# Shaping a minibinder for a Roadblock/LC7 protein

The target, a Roadblock/LC7 domain-containing protein from Halosimplex: MSVTKHQGLVECLRERVGESLLTVTRFTDEASEFLYGEEWFERFVAEVDTRSPEKMHEDAVYDLQQAEVSGQLYGSRVRSEVRITEDGIGIALYPGDGVGFHALLDDEASVDVPGLVDDALAEIGESA

The starting binder, 64 residues long: SLEKAKELLELIDKNFVKNFDKIIEKAKKEDVSEEDREELAYRLERLVRDFRRILEAFYYIFFR

Here is the predicted structure of the unmutated complex.
Amino acid sequence: MSVTKHQGLVECLRERVGESLLTVTRFTDEASEFLYGEEWFERFVAEVDTRSPEKMHEDAVYDLQQAEVSGQLYGSRVRSEVRITEDGIGIALYPGDGVGFHALLDDEASVDVPGLVDDALAEIGESA
Amino acid sequence: SLEKAKELLELIDKNFVKNFDKIIEKAKKEDVSEEDREELAYRLERLVRDFRRILEAFYYIFFR
């Protein structure tokens, strides 16, 4: 269903970052679904048990809402947010209309983040 | 413009109320663990802090 609709996005991310791509999710304020990496996430949670999918979804929705308000307040829509940690890179993609995507990359990723964001958002628009 | 200010204020209010209600409903459940309670308190603190900062920015943009 949604997975087949967004296959191009996953392929785009895989082509650019390869094995460093850990997960890709699509979310709205009501639901979240894995487009890639669900098996990896389930193994990771089983090993460390630090976060639940529900809490991650709630955090993602909150961040999307704050980005939406920020964009309206300052007159420039927020298209993406990037969080870089010692463990990896999280990339939120905000194509609009209350939909968000999140890609998690490991700490070995070497990528042109602005270029990746542009290409990823283009693939999302083509899949829409 | 005044119309954009009204629309933005409605968006801010909607997002605050929606998130506040989610936190309160979860806190009312009888099976809330101490860890869940601490997480909800953190989320409430974040929500209030962000809302205050947004309102301050809104005020300086439209009422300064």
């Amino acid at each position: 269903m949604s997975v087949t609709k967004h296959q191009g996005l996953v392929e785009c991310l895989r082509e650019r970052v390869g094995e460093s791509l850990l997960t890709v999710t699509r979310f709205t304020d009501e639901a979240s679904e894995f487009l890639y990496g669900e098996e990896w996430f389930e193994r990771f949670v089983a090993e460390v048990d630090t976060r639940s999918p529900e809490k991650m979804h709630e955090d993602a929705v909150y961040d999307l809402q704050q980005a939406e308000v920020s964009g309206q307040l300052y007159g420039s829509r927020v298209r993406s947010e990037v969080r870089i940690t010692e463990d990896g890179i999280g990339i939120a993609l905000y194509p609009g209309d209350g939909v968000g995507f999140h890609a998690l990359l490991d700490d070995e990723a070497s990528v042109d983040v602005p270029g990746l964001v542009d290409d990823a958002l283009a693939e999302i628009g083509e899949s829409a | 413009s005044l119309e954009k200010a009204k629309e933005l204020l409605e968006l801010i209010d909607k997002n605050f109320v929606k998130n506040f209600d989610k936190i309160i409903e979860k806190a009312k459940k009888e099976d809330v663990s101490e860890e869940d309670r601490e997480e909800l308190a953190y989320r409430l603190e974040r929500l209030v802090r962000d809302f205050r900062r947004i309102l301050e920015a809104f005020y300086y943009i439209f009422f300064r």

The site is mostly helical. At one end the target presents charged residues, Lys55, Glu58 and Asp59. Its Tyr62, Gln65 and Gln66 occupy the middle, and its Val69, Gln72, Leu73 and Tyr74 form a more hydrophobic patch at the other end. The binder lays two helices along this surface.

Nothing here is measured in a lab: structures and outcomes alike are computed predictions. Every mutation is in the binder, and each variant is made from and compared with the template, the best design so far.

## The middle of the site and its charged edge

Does the L47P variant retain, exceed or fall short of the template's predicted binding? It falls short. The binder's Leu47, in helix 2, only grazes target Tyr62, yet with proline there the binder cannot be placed reliably. Proline lacks the backbone NH that a helix uses for hydrogen bonding, so it probably distorts helix 2.

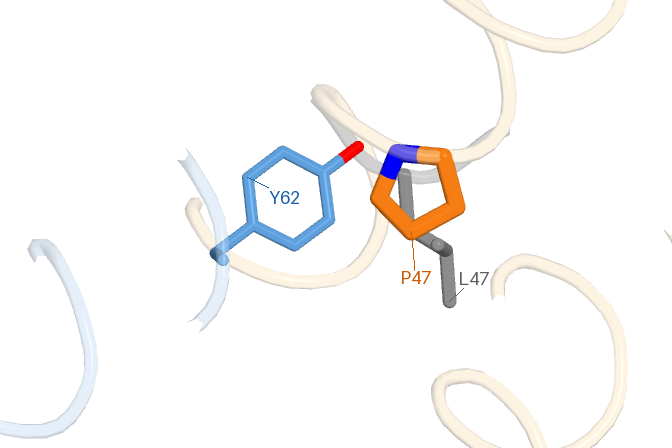
L47P beside target Tyr62, with the old side chain gray, the new one orange and target residues blue. The close-ups each come from a single predicted structure, whose polar contacts are dashed; the text follows the consensus of the predictions, so the two can differ.

Does N19D strengthen the binder's modelled hold on the target? No, the hold weakens. Asn19, in the binder's helix 1, hydrogen-bonds to target Gln65, and the variant has no dependable pose. Aspartate is similar in shape, but it cannot donate a side-chain hydrogen bond, and its charge may be unwelcome on this acidic surface.

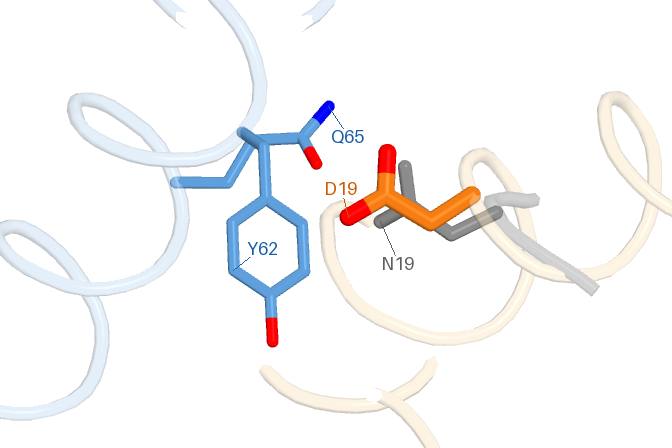
N19D laid onto the template's pose, with target Tyr62 and Gln65.

Taken together, do L8M, K22Y and R46V leave predicted binding increased, decreased or unchanged? Decreased. In the template, Leu8 rests on target Gln72 and Leu73, Lys22 brushes target Asp29, and Arg46 forms a salt bridge with target Asp59 while lying against Tyr62. Valine cannot keep that bridge, but the variant's placement is uncertain and no single mutation can be blamed.

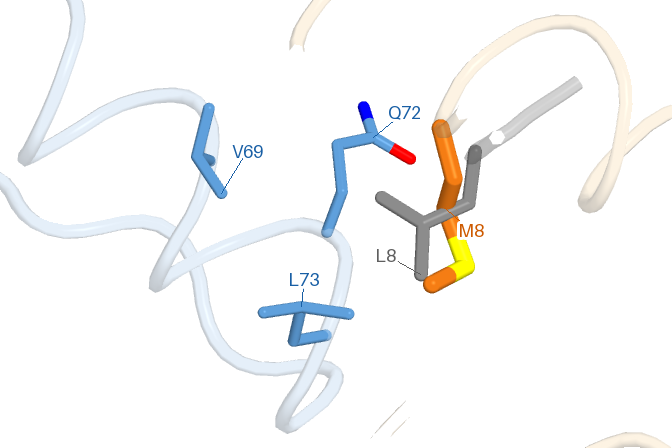
L8M with target Val69, Gln72 and Leu73.

So if I introduce N19Y, D50N and I61F, does predicted binding go down? Yes, it drops. The template's Asn19 and Asp50 hydrogen-bond to target Gln65 and Tyr62 respectively, and its Ile61 sits against target Leu73 and Tyr74. Two bulky rings arrive and a charge leaves, and without a trustworthy pose we cannot tell which matters.

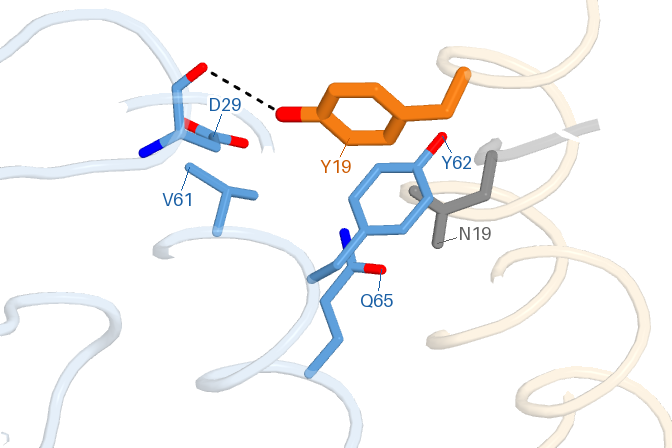
N19Y with target Asp29, Val61, Tyr62 and Gln65.

Does L47I match, beat or trail the template in computed binding? It trails, with no clear docking position. The slight contact between binder Leu47 and target Tyr62 hardly explains this. Since proline and isoleucine both suit a helix less well than leucine, this position may mainly support the binder's own structure.

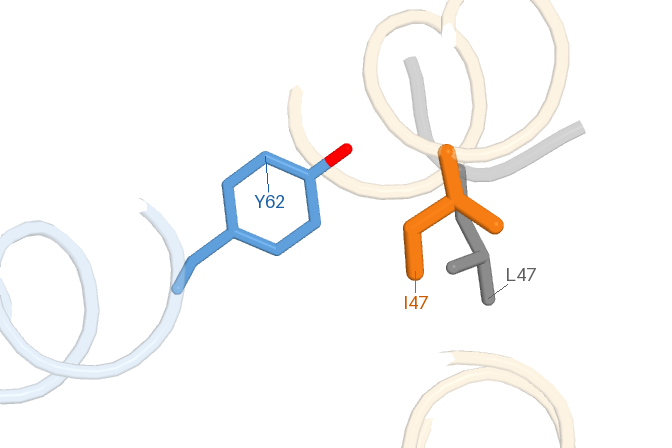
L47I beside target Tyr62.

Is R46I expected to tighten binding? No, binding gets weaker, and the modelled complex becomes uncertain. Here the binder's Arg46 changes alone. Isoleucine is hydrophobic but has neither the reach nor the charge to pair with target Asp59, which suggests that the salt bridge matters, perhaps along with arginine's fit against target Tyr62.

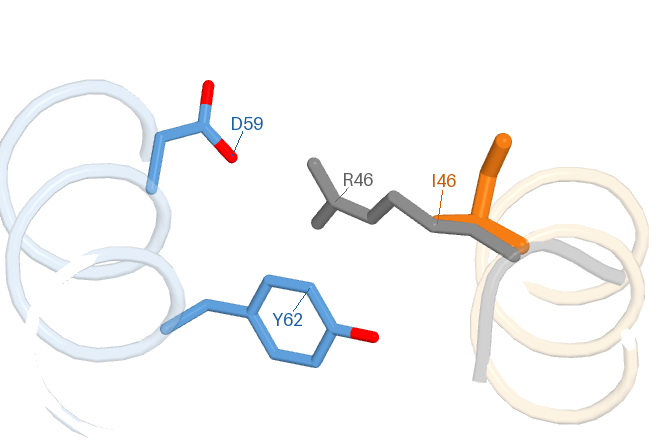
R46I with target Asp59 and Tyr62.

How would you classify predicted binding after K26S, R46D and D50R: increased, decreased or unchanged? Decreased. The template's Lys26 and Arg46 pair with target Glu58 and Asp59, and its Asp50 bonds to target Tyr62. Neither salt bridge can survive, and the new Asp46 may repel the target's acids. No reliable pose emerges, and the three effects cannot be separated.

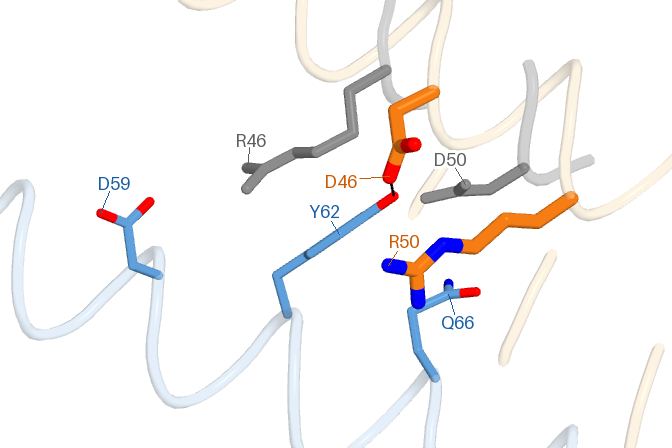
D50R and R46D with target Asp59, Tyr62 and Gln66.

If I make K26M alone, does modelled binding go down? Yes, it drops, and the binder's position is again unresolved. Methionine keeps much of the length of the binder's Lys26 but none of its charge, so the likely cost is the salt bridge to target Glu58. The starting design remains the template.

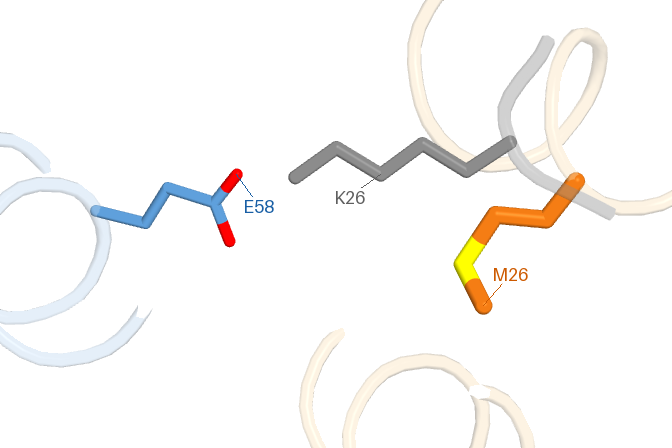
K26M laid onto the template's pose, with target Glu58.

## From the hydrophobic patch to target Tyr62

Does L8V retain, exceed or fall short of the template's predicted binding? It exceeds it by a wide margin and becomes the template. Val8, early in the binder's helix 1, touches the same target residues as leucine, Gln72 and Leu73. The differences lie elsewhere: binder Lys4 gains a hydrogen bond to target Gln72, binder Asn15 meets target Val69, and binder Lys22 forms a salt bridge with target Asp29.

The binder's Glu39 also no longer sits close to the like-charged target Asp59, though its Arg43 loses a hydrogen bond to the backbone of target Lys55. A smaller side chain plausibly lets the whole binder settle differently.

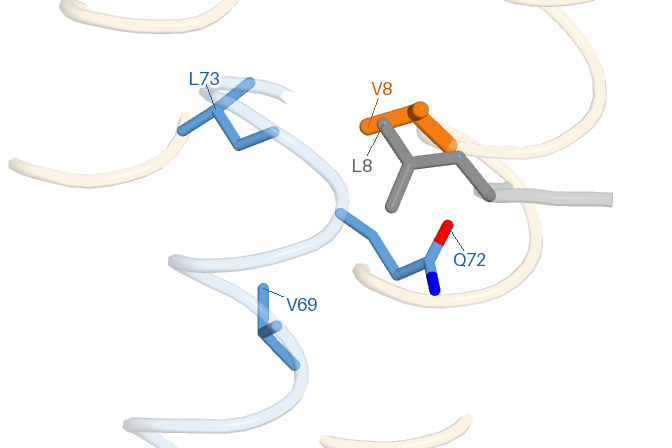
L8V with target Val69, Gln72 and Leu73.

Does D50M strengthen the predicted grip? No, it weakens it greatly, leaving no credible pose. The binder's Asp50, in the middle of helix 2, hydrogen-bonds to target Tyr62, and methionine is a poor substitute as an acceptor. This single mutation points to a need for a polar partner there.

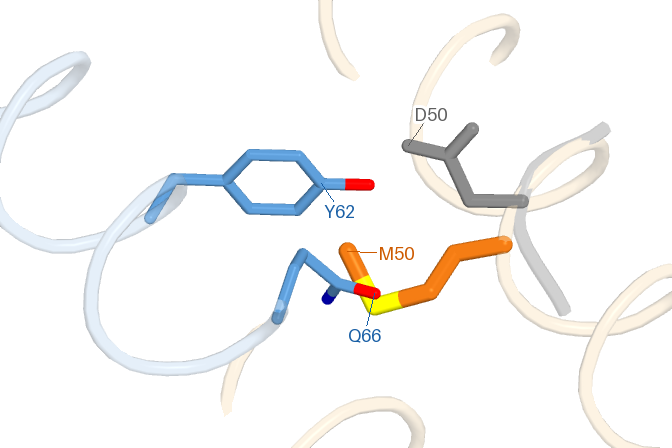
D50M laid onto the template's pose, with target Tyr62 and Gln66.

With I54N, is computed binding increased, decreased or unchanged? Increased, and the mutation joins Val8 in the template. The binder's Ile54 simply leans on target Val69. Asparagine keeps that contact, reaches target Leu73 and adds a hydrogen bond to target Gln66. On the binder's helix 1, Ile12 now meets target Val69, while Asn15 shifts from that valine to target Gln65. An amide seems to suit this border between polar and hydrophobic surface.

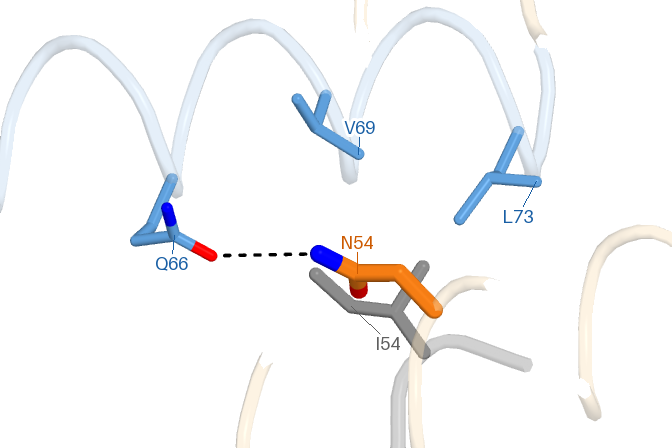
I54N with target Gln66, Val69 and Leu73.

So if I introduce I12K, does predicted binding go down? Yes, steeply. Where the binder's Ile12 nestles against target Val69, lysine hardly makes contact, and the hydrogen bond from binder Lys4 to target Gln72 disappears. A charged side chain probably sits poorly against this hydrophobic spot.

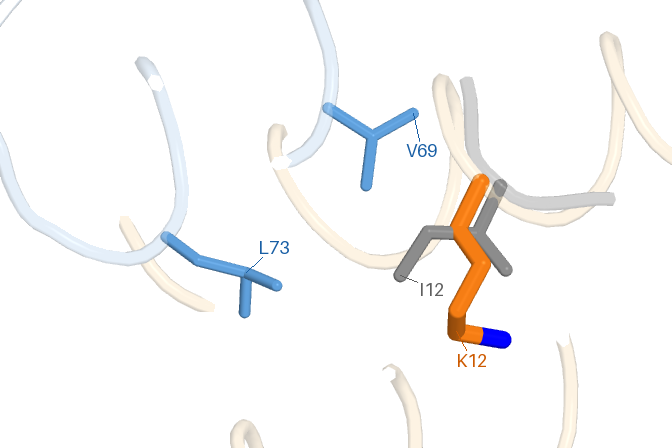
I12K with target Val69 and Leu73.

## The two ends of helix 2

Does a variant carrying D21N, E39D and F58V match, beat or trail the template in modelled binding? It beats it, and all three are carried forward. The binder's Asp39 rests against target Lys55, which Glu39 only skims. Binder position 21 has no lasting target contact before or after, and position 58 grazes target Leu73 either way.

Target Tyr62 gains a backbone hydrogen bond with binder Arg46 and closer packing from binder Asp50, while binder Asn54 lets go of target Leu73. The shorter acid may fit better beside the target's lysine, but the credit belongs to the set.

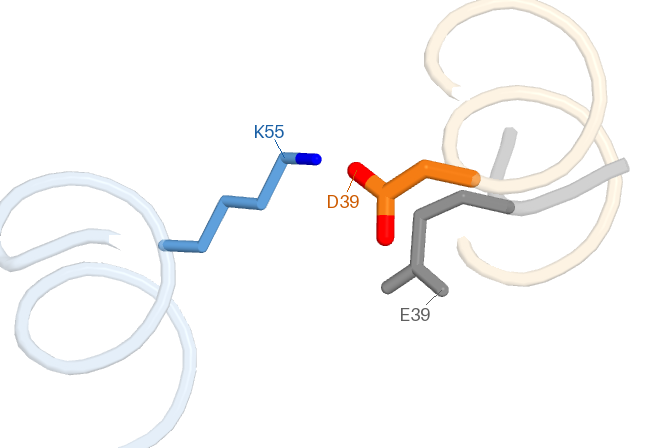
E39D beside target Lys55.

Does E35N strengthen the expected hold? No, it stays roughly where it was, and the template stands. The binder's Glu35, near the start of helix 2, only brushes target Thr50 and Lys55. Asparagine makes no steady contact, but there is apparently little to lose.

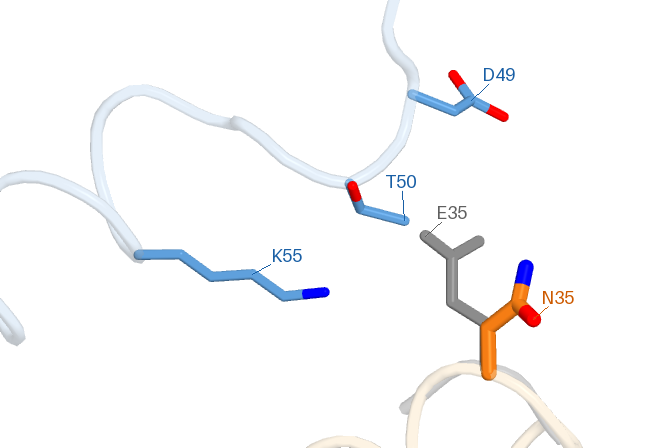
E35N with target Asp49, Thr50 and Lys55.

Would you call predicted binding after I61V increased, decreased or unchanged? Essentially unchanged, so the template keeps Ile61. At the far end of helix 2, isoleucine covers target Leu73 and Tyr74, whereas valine reaches only Tyr74. This edge seems to tolerate a slightly smaller hydrophobic side chain.

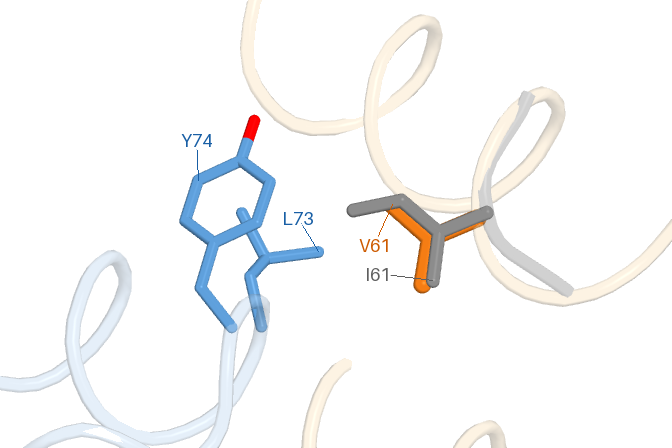
I61V with target Leu73 and Tyr74.

## The face of helix 1 and the rim

If I put in V8Y, does computed binding go down? Yes, it drops sharply. Tyrosine keeps valine's contacts with target Gln72 and Leu73 and even hydrogen-bonds to the backbone of that glutamine. Its neighbours rearrange, however. Binder Leu11 loses target Glu68, binder Ile12 moves from target Val69 to Leu73, and binder Asn15 trades target Gln65 for Gln66 and Val69. The large ring probably displaces helix 1 at a cost that the new hydrogen bonds cannot repay.

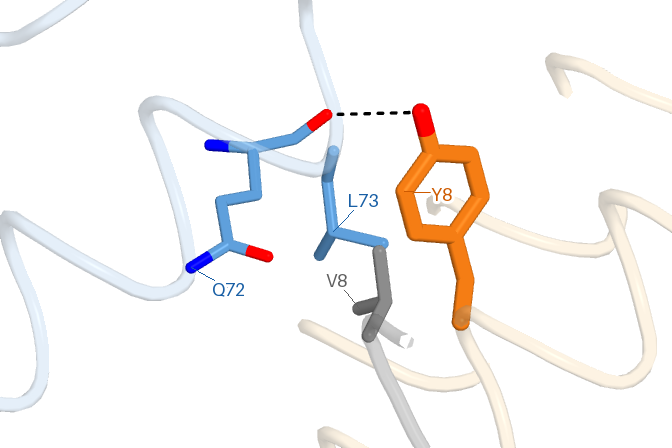
V8Y with target Gln72 and Leu73.

With N15F, K28S and N54L, does the binder retain, exceed or fall short of the template's predicted binding? It falls short. The binder's Phe15 spreads over target Tyr62, Gln65 and Gln66, where asparagine meets only Gln65, but its Leu11 loses target Glu68 and Val69. Binder Leu54 keeps target Val69 and gives up the hydrogen bond to Gln66, which bonds to binder Asp50 instead. Binder position 28 stays clear of the target. Crowding at 15 or the lost amide at 54 could each be responsible.

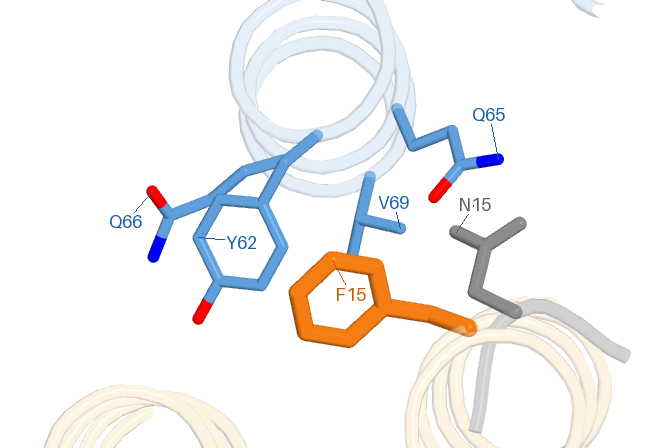
N15F with target Tyr62, Gln65, Gln66 and Val69.

Does E35Q strengthen modelled binding? No, it holds about steady, and the mutation is not kept. The binder's Gln35 still grazes target Thr50 but no longer Lys55, and its Leu11 slips off target Gln72. As with asparagine, the charge at this rim position appears dispensable.

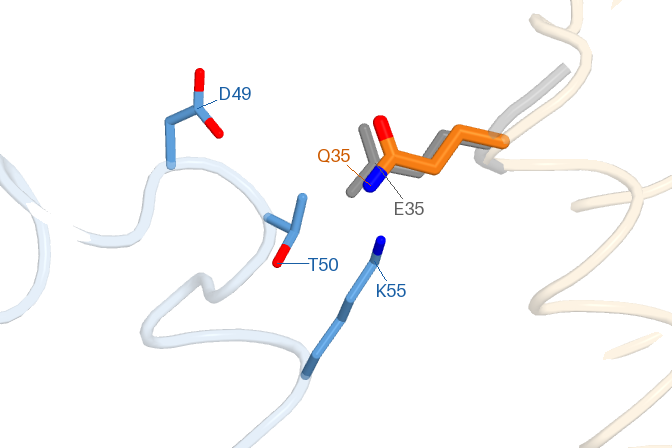
E35Q with target Asp49, Thr50 and Lys55.

## The whole interface

The best design of the series carries L8V, D21N, E39D, I54N and F58V. It is predicted to bind far better than the start, with a confidently modelled interface.

Its sequence: SLEKAKEVLELIDKNFVKNFNKIIEKAKKEDVSEEDREDLAYRLERLVRDFRRNLEAVYYIFFR

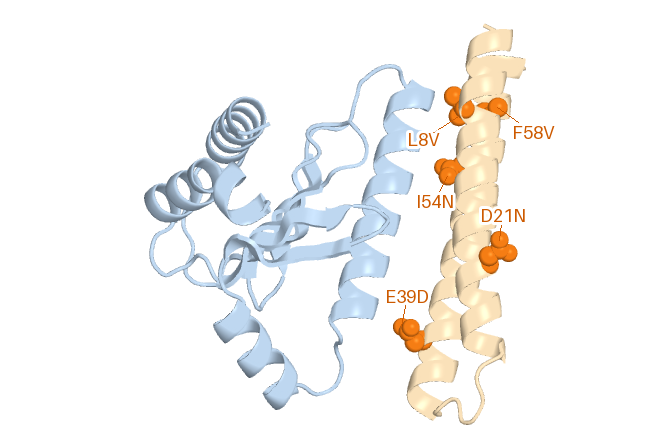
The final complex, with the target pale blue, the binder pale orange and the side chains that differ from the start as orange spheres.

So what does this target want from a binder? At the charged end, the predictions favor long, positive side chains facing target Glu58 and Asp59, supplied by binder Lys26, Arg43 and Arg46. The binder's Asp36 and Asp39 face target Lys55. Of these five positions, only 26 and 46 are tested by single mutations.

In the middle, the predictions favor short hydrogen-bonding side chains: binder Asn19 for target Gln65, binder Asp50 for target Tyr62 and binder Asn54 for target Gln66. Over the target's hydrophobic patch they favor aliphatic residues, with a compact valine at binder position 8, Leu11 and Ile12 beside it, and isoleucine or valine at 61. Binder position 35 accepts an acid or an amide.

They argue against bulk at binder position 8, lysine at 12, aspartate at 19, proline or isoleucine in place of Leu47, and hydrophobic replacements for the charged residues at 26, 46 and 50.